Engineer: The binder covers a surface of helices and neighbouring loops on an endonuclease domain-containing protein from Microbacteriaceae.

The target sequence is: MWSDSGLESLVVPRLRWLRLPLRRQAWVAGRRVDLLIGDRLVLQIDGAHHTGPQRDDDIAHDAALMLLGYHVIRVGYRHVVDDWPSVQDLIMRAVAQGLHLAR

The starting minibinder, 87 residues long, is: DDEARAIAEEVARRAREKLNDPSLELLRMLRDEEEPSITAYYYDGKNGVLMVQYDPDEPGEGNLRARISSPEYYETVEEIVKEIRAQ

Analyst: Every structure and outcome here comes from computation, not measurement. Each mutant is compared with the parent, the best design so far.

Engineer: Binder P71, in the second helix, rests on target P85. Does P71->E weaken predicted binding?

Analyst: Yes, it is predicted to be weaker. The mutant has no reliable pose, so losing the packing between the two prolines is only a possible cause.

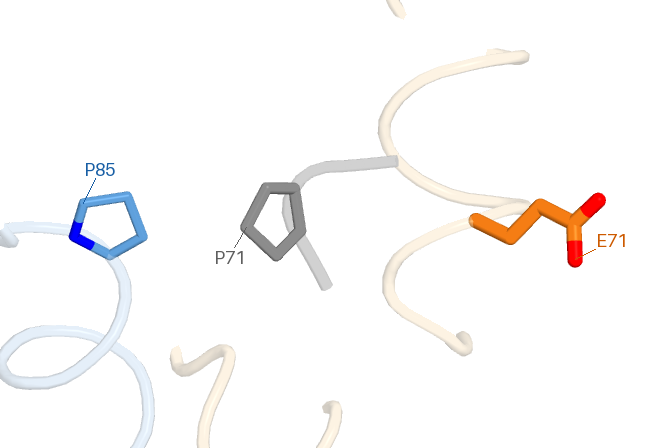
P71->E is overlaid on the parent's pose near target P85, with the old side chain gray, the new one orange and target residues blue. In every panel, a dashed line is a polar contact in that particular model; some don't hold up in repeat predictions, and the text doesn't count them.

Engineer: Binder loop residue E58 forms a salt bridge with target R19. Determine whether predicted binding rises after E58->W.

Analyst: No, it is predicted to fall. Tryptophan cannot keep that charge pair, which may matter, but its own contacts are uncertain.

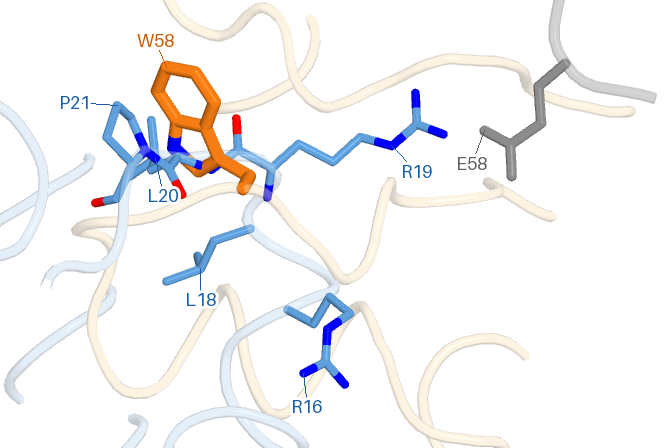
E58->W is overlaid on the parent's pose near target L18, R19 and L20.

Engineer: Binder G45 in strand 2 grazes target R93, and R67 in strand 4 lies against target W17. With G45->Q and R67->I, would modelled binding remain the same?

Analyst: No, it would be expected to decrease. No dependable pose emerges. Arginine may cover the tryptophan ring better than isoleucine does, but either replacement could be responsible.

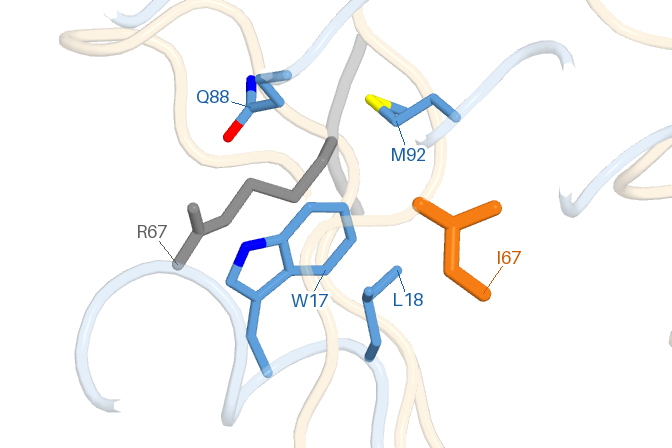
R67->I is overlaid on the parent's pose near target W17 and M92.

Engineer: Binder V49 in strand 3 touches target M92, R93 and A96. After V49->I, together with R67->V beside target W17, does predicted binding go down?

Analyst: Yes, it goes down in the prediction, and the pose is unresolved. Crowding at position 49 and reduced cover of W17 are both plausible.

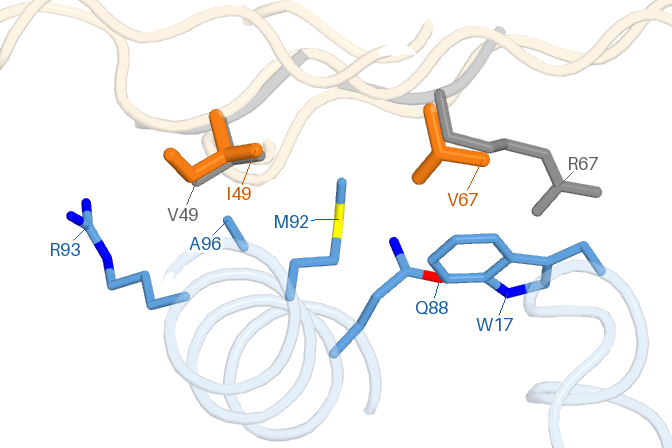
V49->I and R67->V are shown with target W17, M92, R93 and A96.

Engineer: Binder S70, in a loop, has no lasting target contact. Does S70->R leave the target bound more firmly in the model?

Analyst: Yes, far more firmly by prediction, and this mutant becomes the parent. R70 has no stable partner either, so its contacts don't explain the gain. Elsewhere, binder D32 replaces E58 as the salt bridge partner of target R19. Binder R28 gains packing against target A96, while binder Y41 leaves V95 and A96.

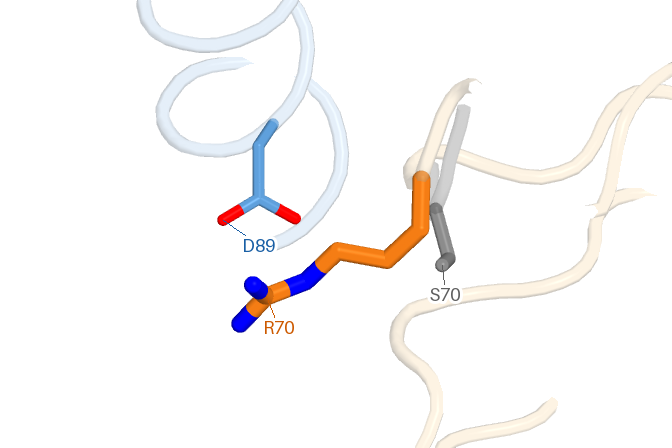
S70->R is shown with target D89.

Engineer: In the binder's loops, D32 pairs with target R19, while S69 hydrogen-bonds to target D89 and touches M92. If the parent acquires D32->Y and S69->Y, which way would predicted binding move?

Analyst: Sharply downward, most likely. The binder cannot be placed reliably. Two bulky rings may disrupt polar contacts that suit short side chains.

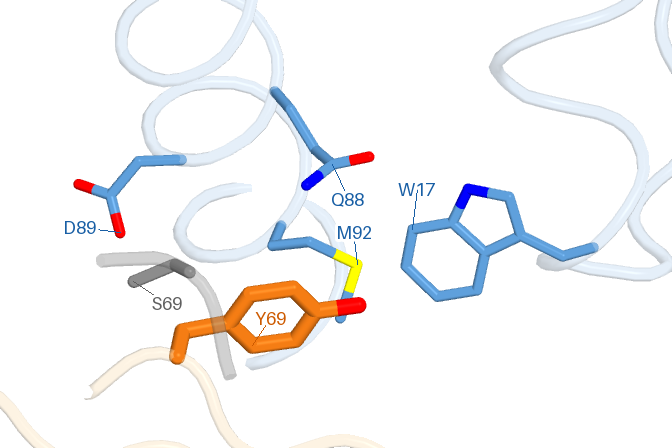
S69->Y is shown with target Q88, D89 and M92.

Engineer: Binder R28 in strand 1 hydrogen-bonds to the backbone of target A96 and Q97, and loop residue E35 brushes target R19. Do R28->K and E35->K weaken predicted binding?

Analyst: Yes, it is predicted to be much weaker, with no trustworthy pose. Lysine keeps arginine's charge but lacks its broad hydrogen-bonding head, and K35 might also repel R19.

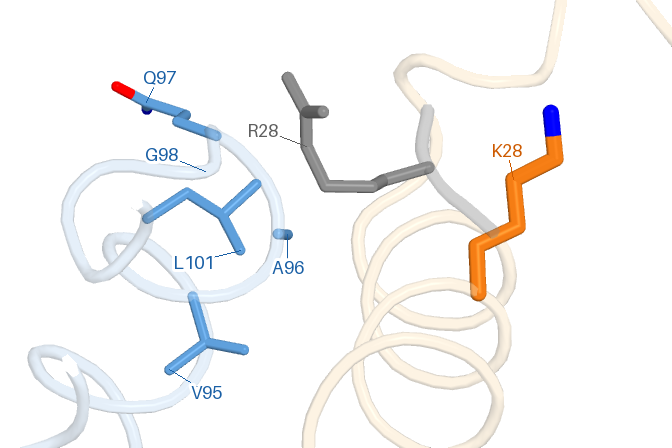
R28->K is overlaid on the parent's pose near target A96, Q97 and G98.

Engineer: Neither E33 in a binder loop nor D44 in strand 2 consistently touches the target. Determine whether modelled binding rises after E33->R and D44->Q.

Analyst: Yes, it is predicted to rise, and both replacements carry forward. R33 has no regular partner, Q44 skims target R93, A96 and Q97, and binder L30 now meets target H100. Removing two negative charges may help, but these modest contact changes don't settle the cause.

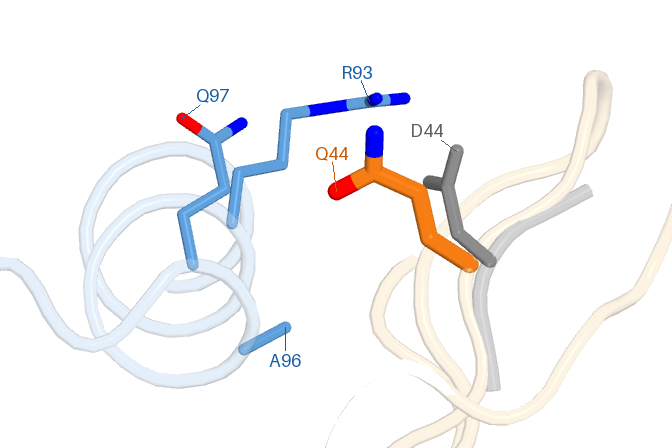
D44->Q is shown with target R93, A96 and Q97.

Engineer: In this parent, binder R70 forms a salt bridge with target D89 and sits near R93, while binder E35 still brushes target R19. With E35->P and R70->E, would predicted binding remain the same?

Analyst: No, a large decrease is expected. P35 has no persistent contact, and binder Y74 gains target P85. E70 pairs with R93 but faces the negative D89. That repulsion may outweigh the new bridge, or proline may distort its loop.

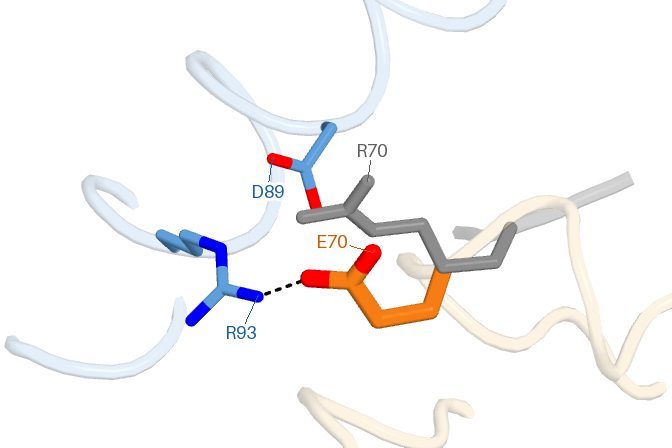
R70->E is shown with target D89 and R93.

Engineer: Binder L30 in strand 1 touches target H100, and M51 in strand 3 touches target W17. After L30->E and M51->I, does predicted binding go down?

Analyst: No, it goes up in the model, making this the parent. E30 hydrogen-bonds to H100, and I51 contacts both W17 and target M92. Binder R28 shifts its backbone bonding to target V95, and binder R33 reaches target P21. A polar partner for the histidine and snugger hydrophobic packing could each contribute.

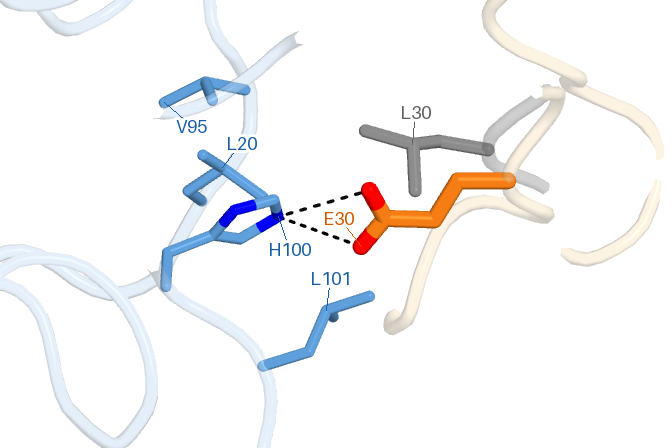
L30->E is shown with target L20, V95, H100 and L101.

Engineer: Binder R28 now bonds to target V95 and lies along A96, Q97 and G98, while binder E30 bonds to target H100. Do R28->V and E30->V give a firmer predicted hold?

Analyst: No, the predicted hold is far looser. V28 keeps only A96, and V30 touches target R19 and L20. Binder E35 and Y42 gain contacts with target R19 and L18, respectively, but these apparently cannot make up for the lost hydrogen bonds.

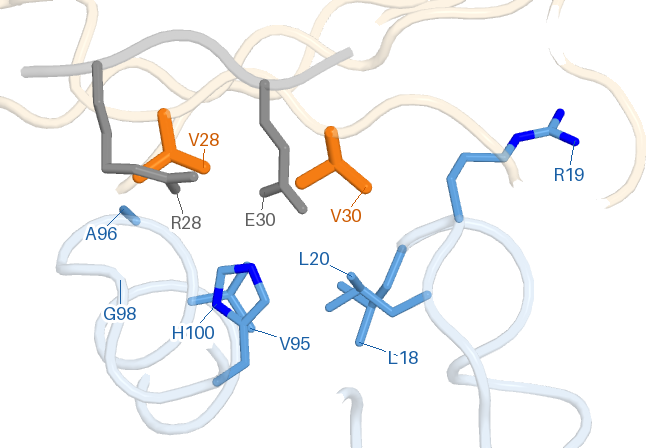
R28->V and E30->V are shown with target R19, L20, V95, A96 and H100.

Engineer: Binder Y54 in strand 3 has no regular target partner, and R67 rests on target W17. If the parent acquires Y54->R and R67->L, where would modelled binding move?

Analyst: Steeply downward, most likely. L67 touches target W17 and M92, binder Q53 gains packing on W17, and R54 stays unengaged, so the contacts don't explain the drop. Every aliphatic replacement of R67 so far accompanies a loss, though none is tested alone.

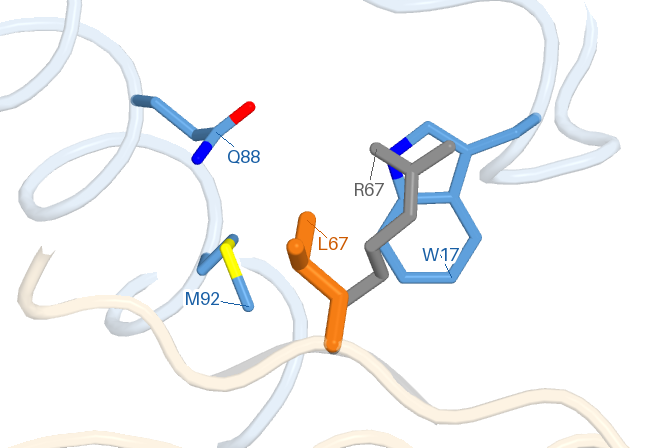
R67->L is shown with target W17, Q88 and M92.

Engineer: Binder D32 pairs with target R19, and Q53 in strand 3 hydrogen-bonds to the backbone of target W17. Do D32->V and Q53->M weaken predicted binding?

Analyst: No, predicted binding is about unchanged, and the parent stays. V32 still touches R19, and M53 lies against target L18 and R19. Binder R33 loses target P21 and a salt bridge with D39. New packing may offset the missing polar contacts.

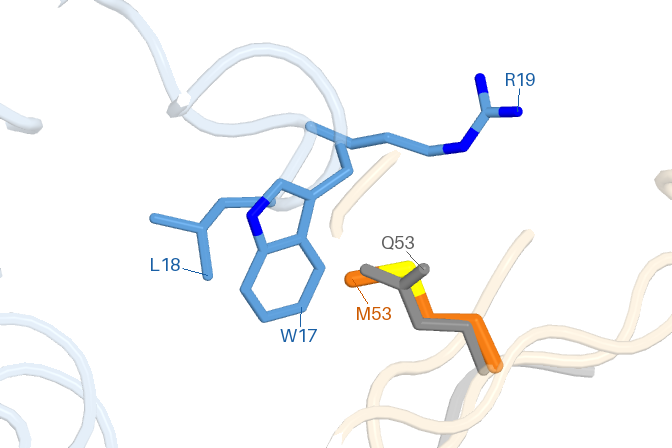
Q53->M is shown with target W17, L18 and R19.

Engineer: Binder Y42 in strand 2 covers target V95 and A96, and I51 spans target W17 and M92. Determine whether predicted binding rises after Y42->I and I51->L.

Analyst: No, it is predicted to fall a long way. I42 keeps only A96, L51 keeps only W17, and binder V49 loses A96. Thinner packing along the target helix is a likely cause, though the two replacements cannot be separated.

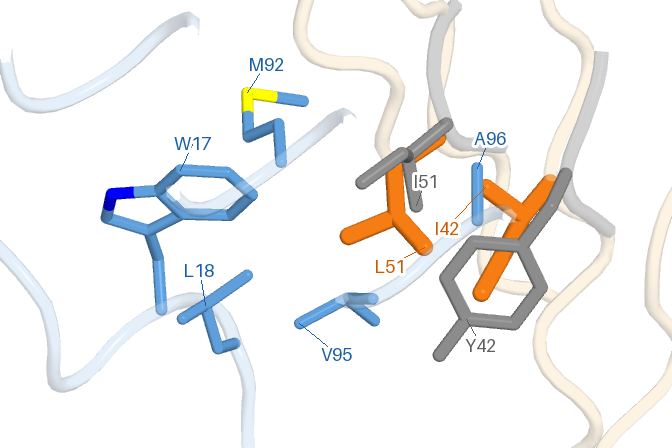
Y42->I and I51->L are shown with target W17, M92, V95 and A96.

Engineer: Binder L27 in strand 1 touches target A96, and loop residue I38 touches target R19. With L27->Y and I38->Q, would modelled binding remain the same?

Analyst: No, it is expected to decrease greatly. Y27 reaches target A96 and Q97, and Q38 still meets R19. Binder R28 trades packing on A96 for a backbone bond. These small shifts leave the large loss unexplained.

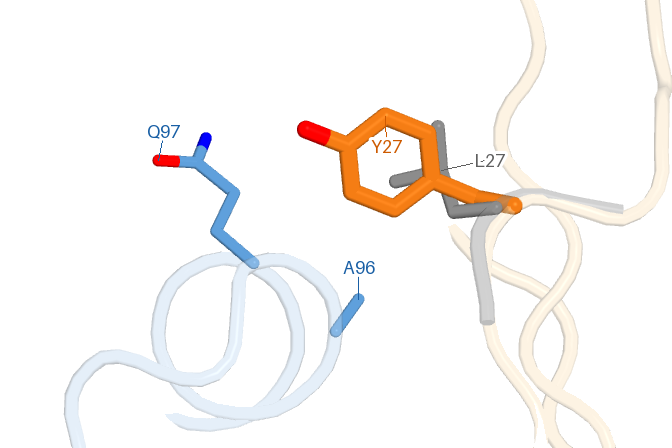
L27->Y is shown with target A96 and Q97.

Engineer: Binder R33 touches target P21 and pairs with D39, while binder V49 sits against target M92, R93 and A96. After R33->F and V49->W, does predicted binding go down?

Analyst: Yes, the predicted drop is large. F33 contacts target R19, L20 and P21 but has no salt bridge. W49 reaches target W17, Q88 and M92 and hydrogen-bonds to D89, while binder S69 loses both D89 and M92. The large ring may displace S69, and the lost charge pair may add to the cost.

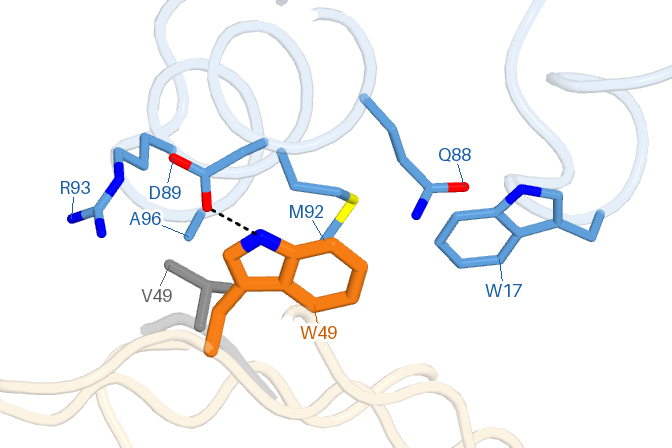
V49->W is shown with target W17, Q88, D89 and M92.

Engineer: Binder I68 in strand 4 only just reaches target M92. Does I68->L leave the target bound more firmly in the model?

Analyst: No, less firmly by prediction. L68 makes the same faint contact, so the interface offers no explanation. Isoleucine's greater preference for strands might matter.

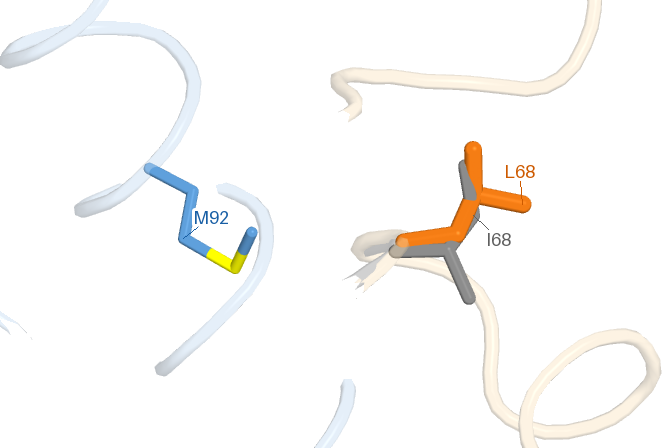
I68->L is shown with target M92.

Engineer: Binder E30 bonds to target H100, and I38 rests against target R19. If the parent acquires E30->M and I38->R, which way would predicted binding move?

Analyst: Downward, most likely. M30 touches target L101 and gives up the H100 bond, while R38 puts a positive charge against R19. Binder R28 also shifts its bonding from target V95 to A96 and Q97. The lost H100 bond or the repulsion could be responsible.

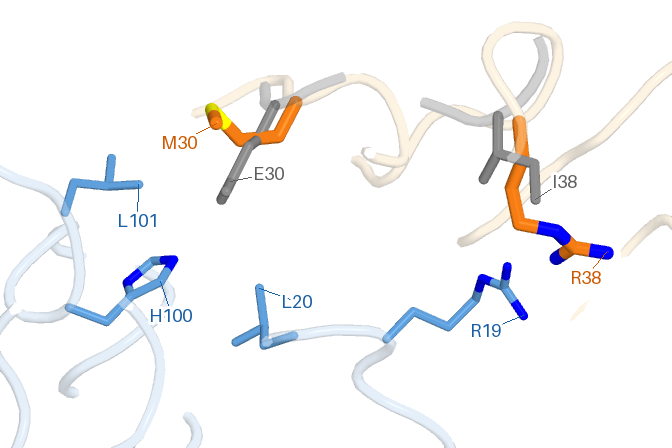
E30->M and I38->R are shown with target R19, H100 and L101.

Engineer: Which design is best overall?

Analyst: The one carrying S70->R, E33->R, D44->Q, L30->E and M51->I. It is predicted to bind far better than the start, and its interface is modelled with confidence.

Its sequence is: DDEARAIAEEVARRAREKLNDPSLELLRMERDREEPSITAYYYQGKNGVLIVQYDPDEPGEGNLRARISRPEYYETVEEIVKEIRAQ

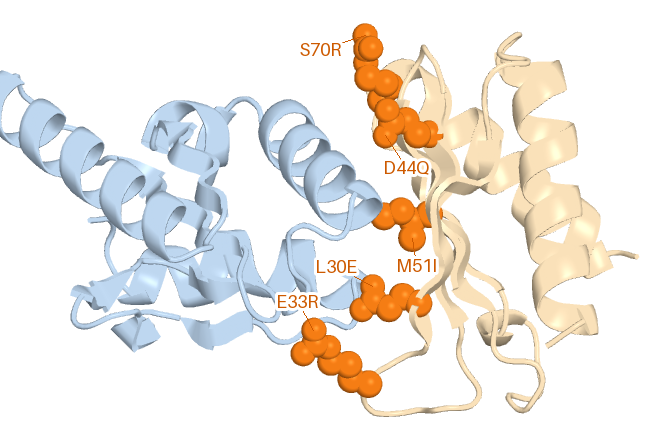
The whole complex shows the target in pale blue and the binder in pale orange, with side chains that differ from the start as orange spheres.

Engineer: What does this target want from a binder?

Analyst: The predictions favor a closely fitted hydrophobic centre, with binder L27, Y42, V49 and I51 covering target W17, M92, V95 and A96, and binder R67 also lying against W17. Around it they favor hydrogen-bonding side chains: arginine at 28 for the target backbone near V95, glutamate at 30 for target H100, and a small serine at 69 for target D89.

Single replacements support arginine at 70, proline at 71 and isoleucine at 68, while most other preferences rest on paired changes. Arginine at 33 appears to suit target P21 and D39. Binder positions 32 and 53 seem more tolerant, accepting valine and methionine together.

The predictions argue against bulky rings at 49 or 69, shorter side chains at 28 or 67, negative charge at 70, and positive charge at 35 or 38 beside target R19. They also favor keeping the existing fit over simply adding contacts, since several mutants touch new target residues and still fare worse.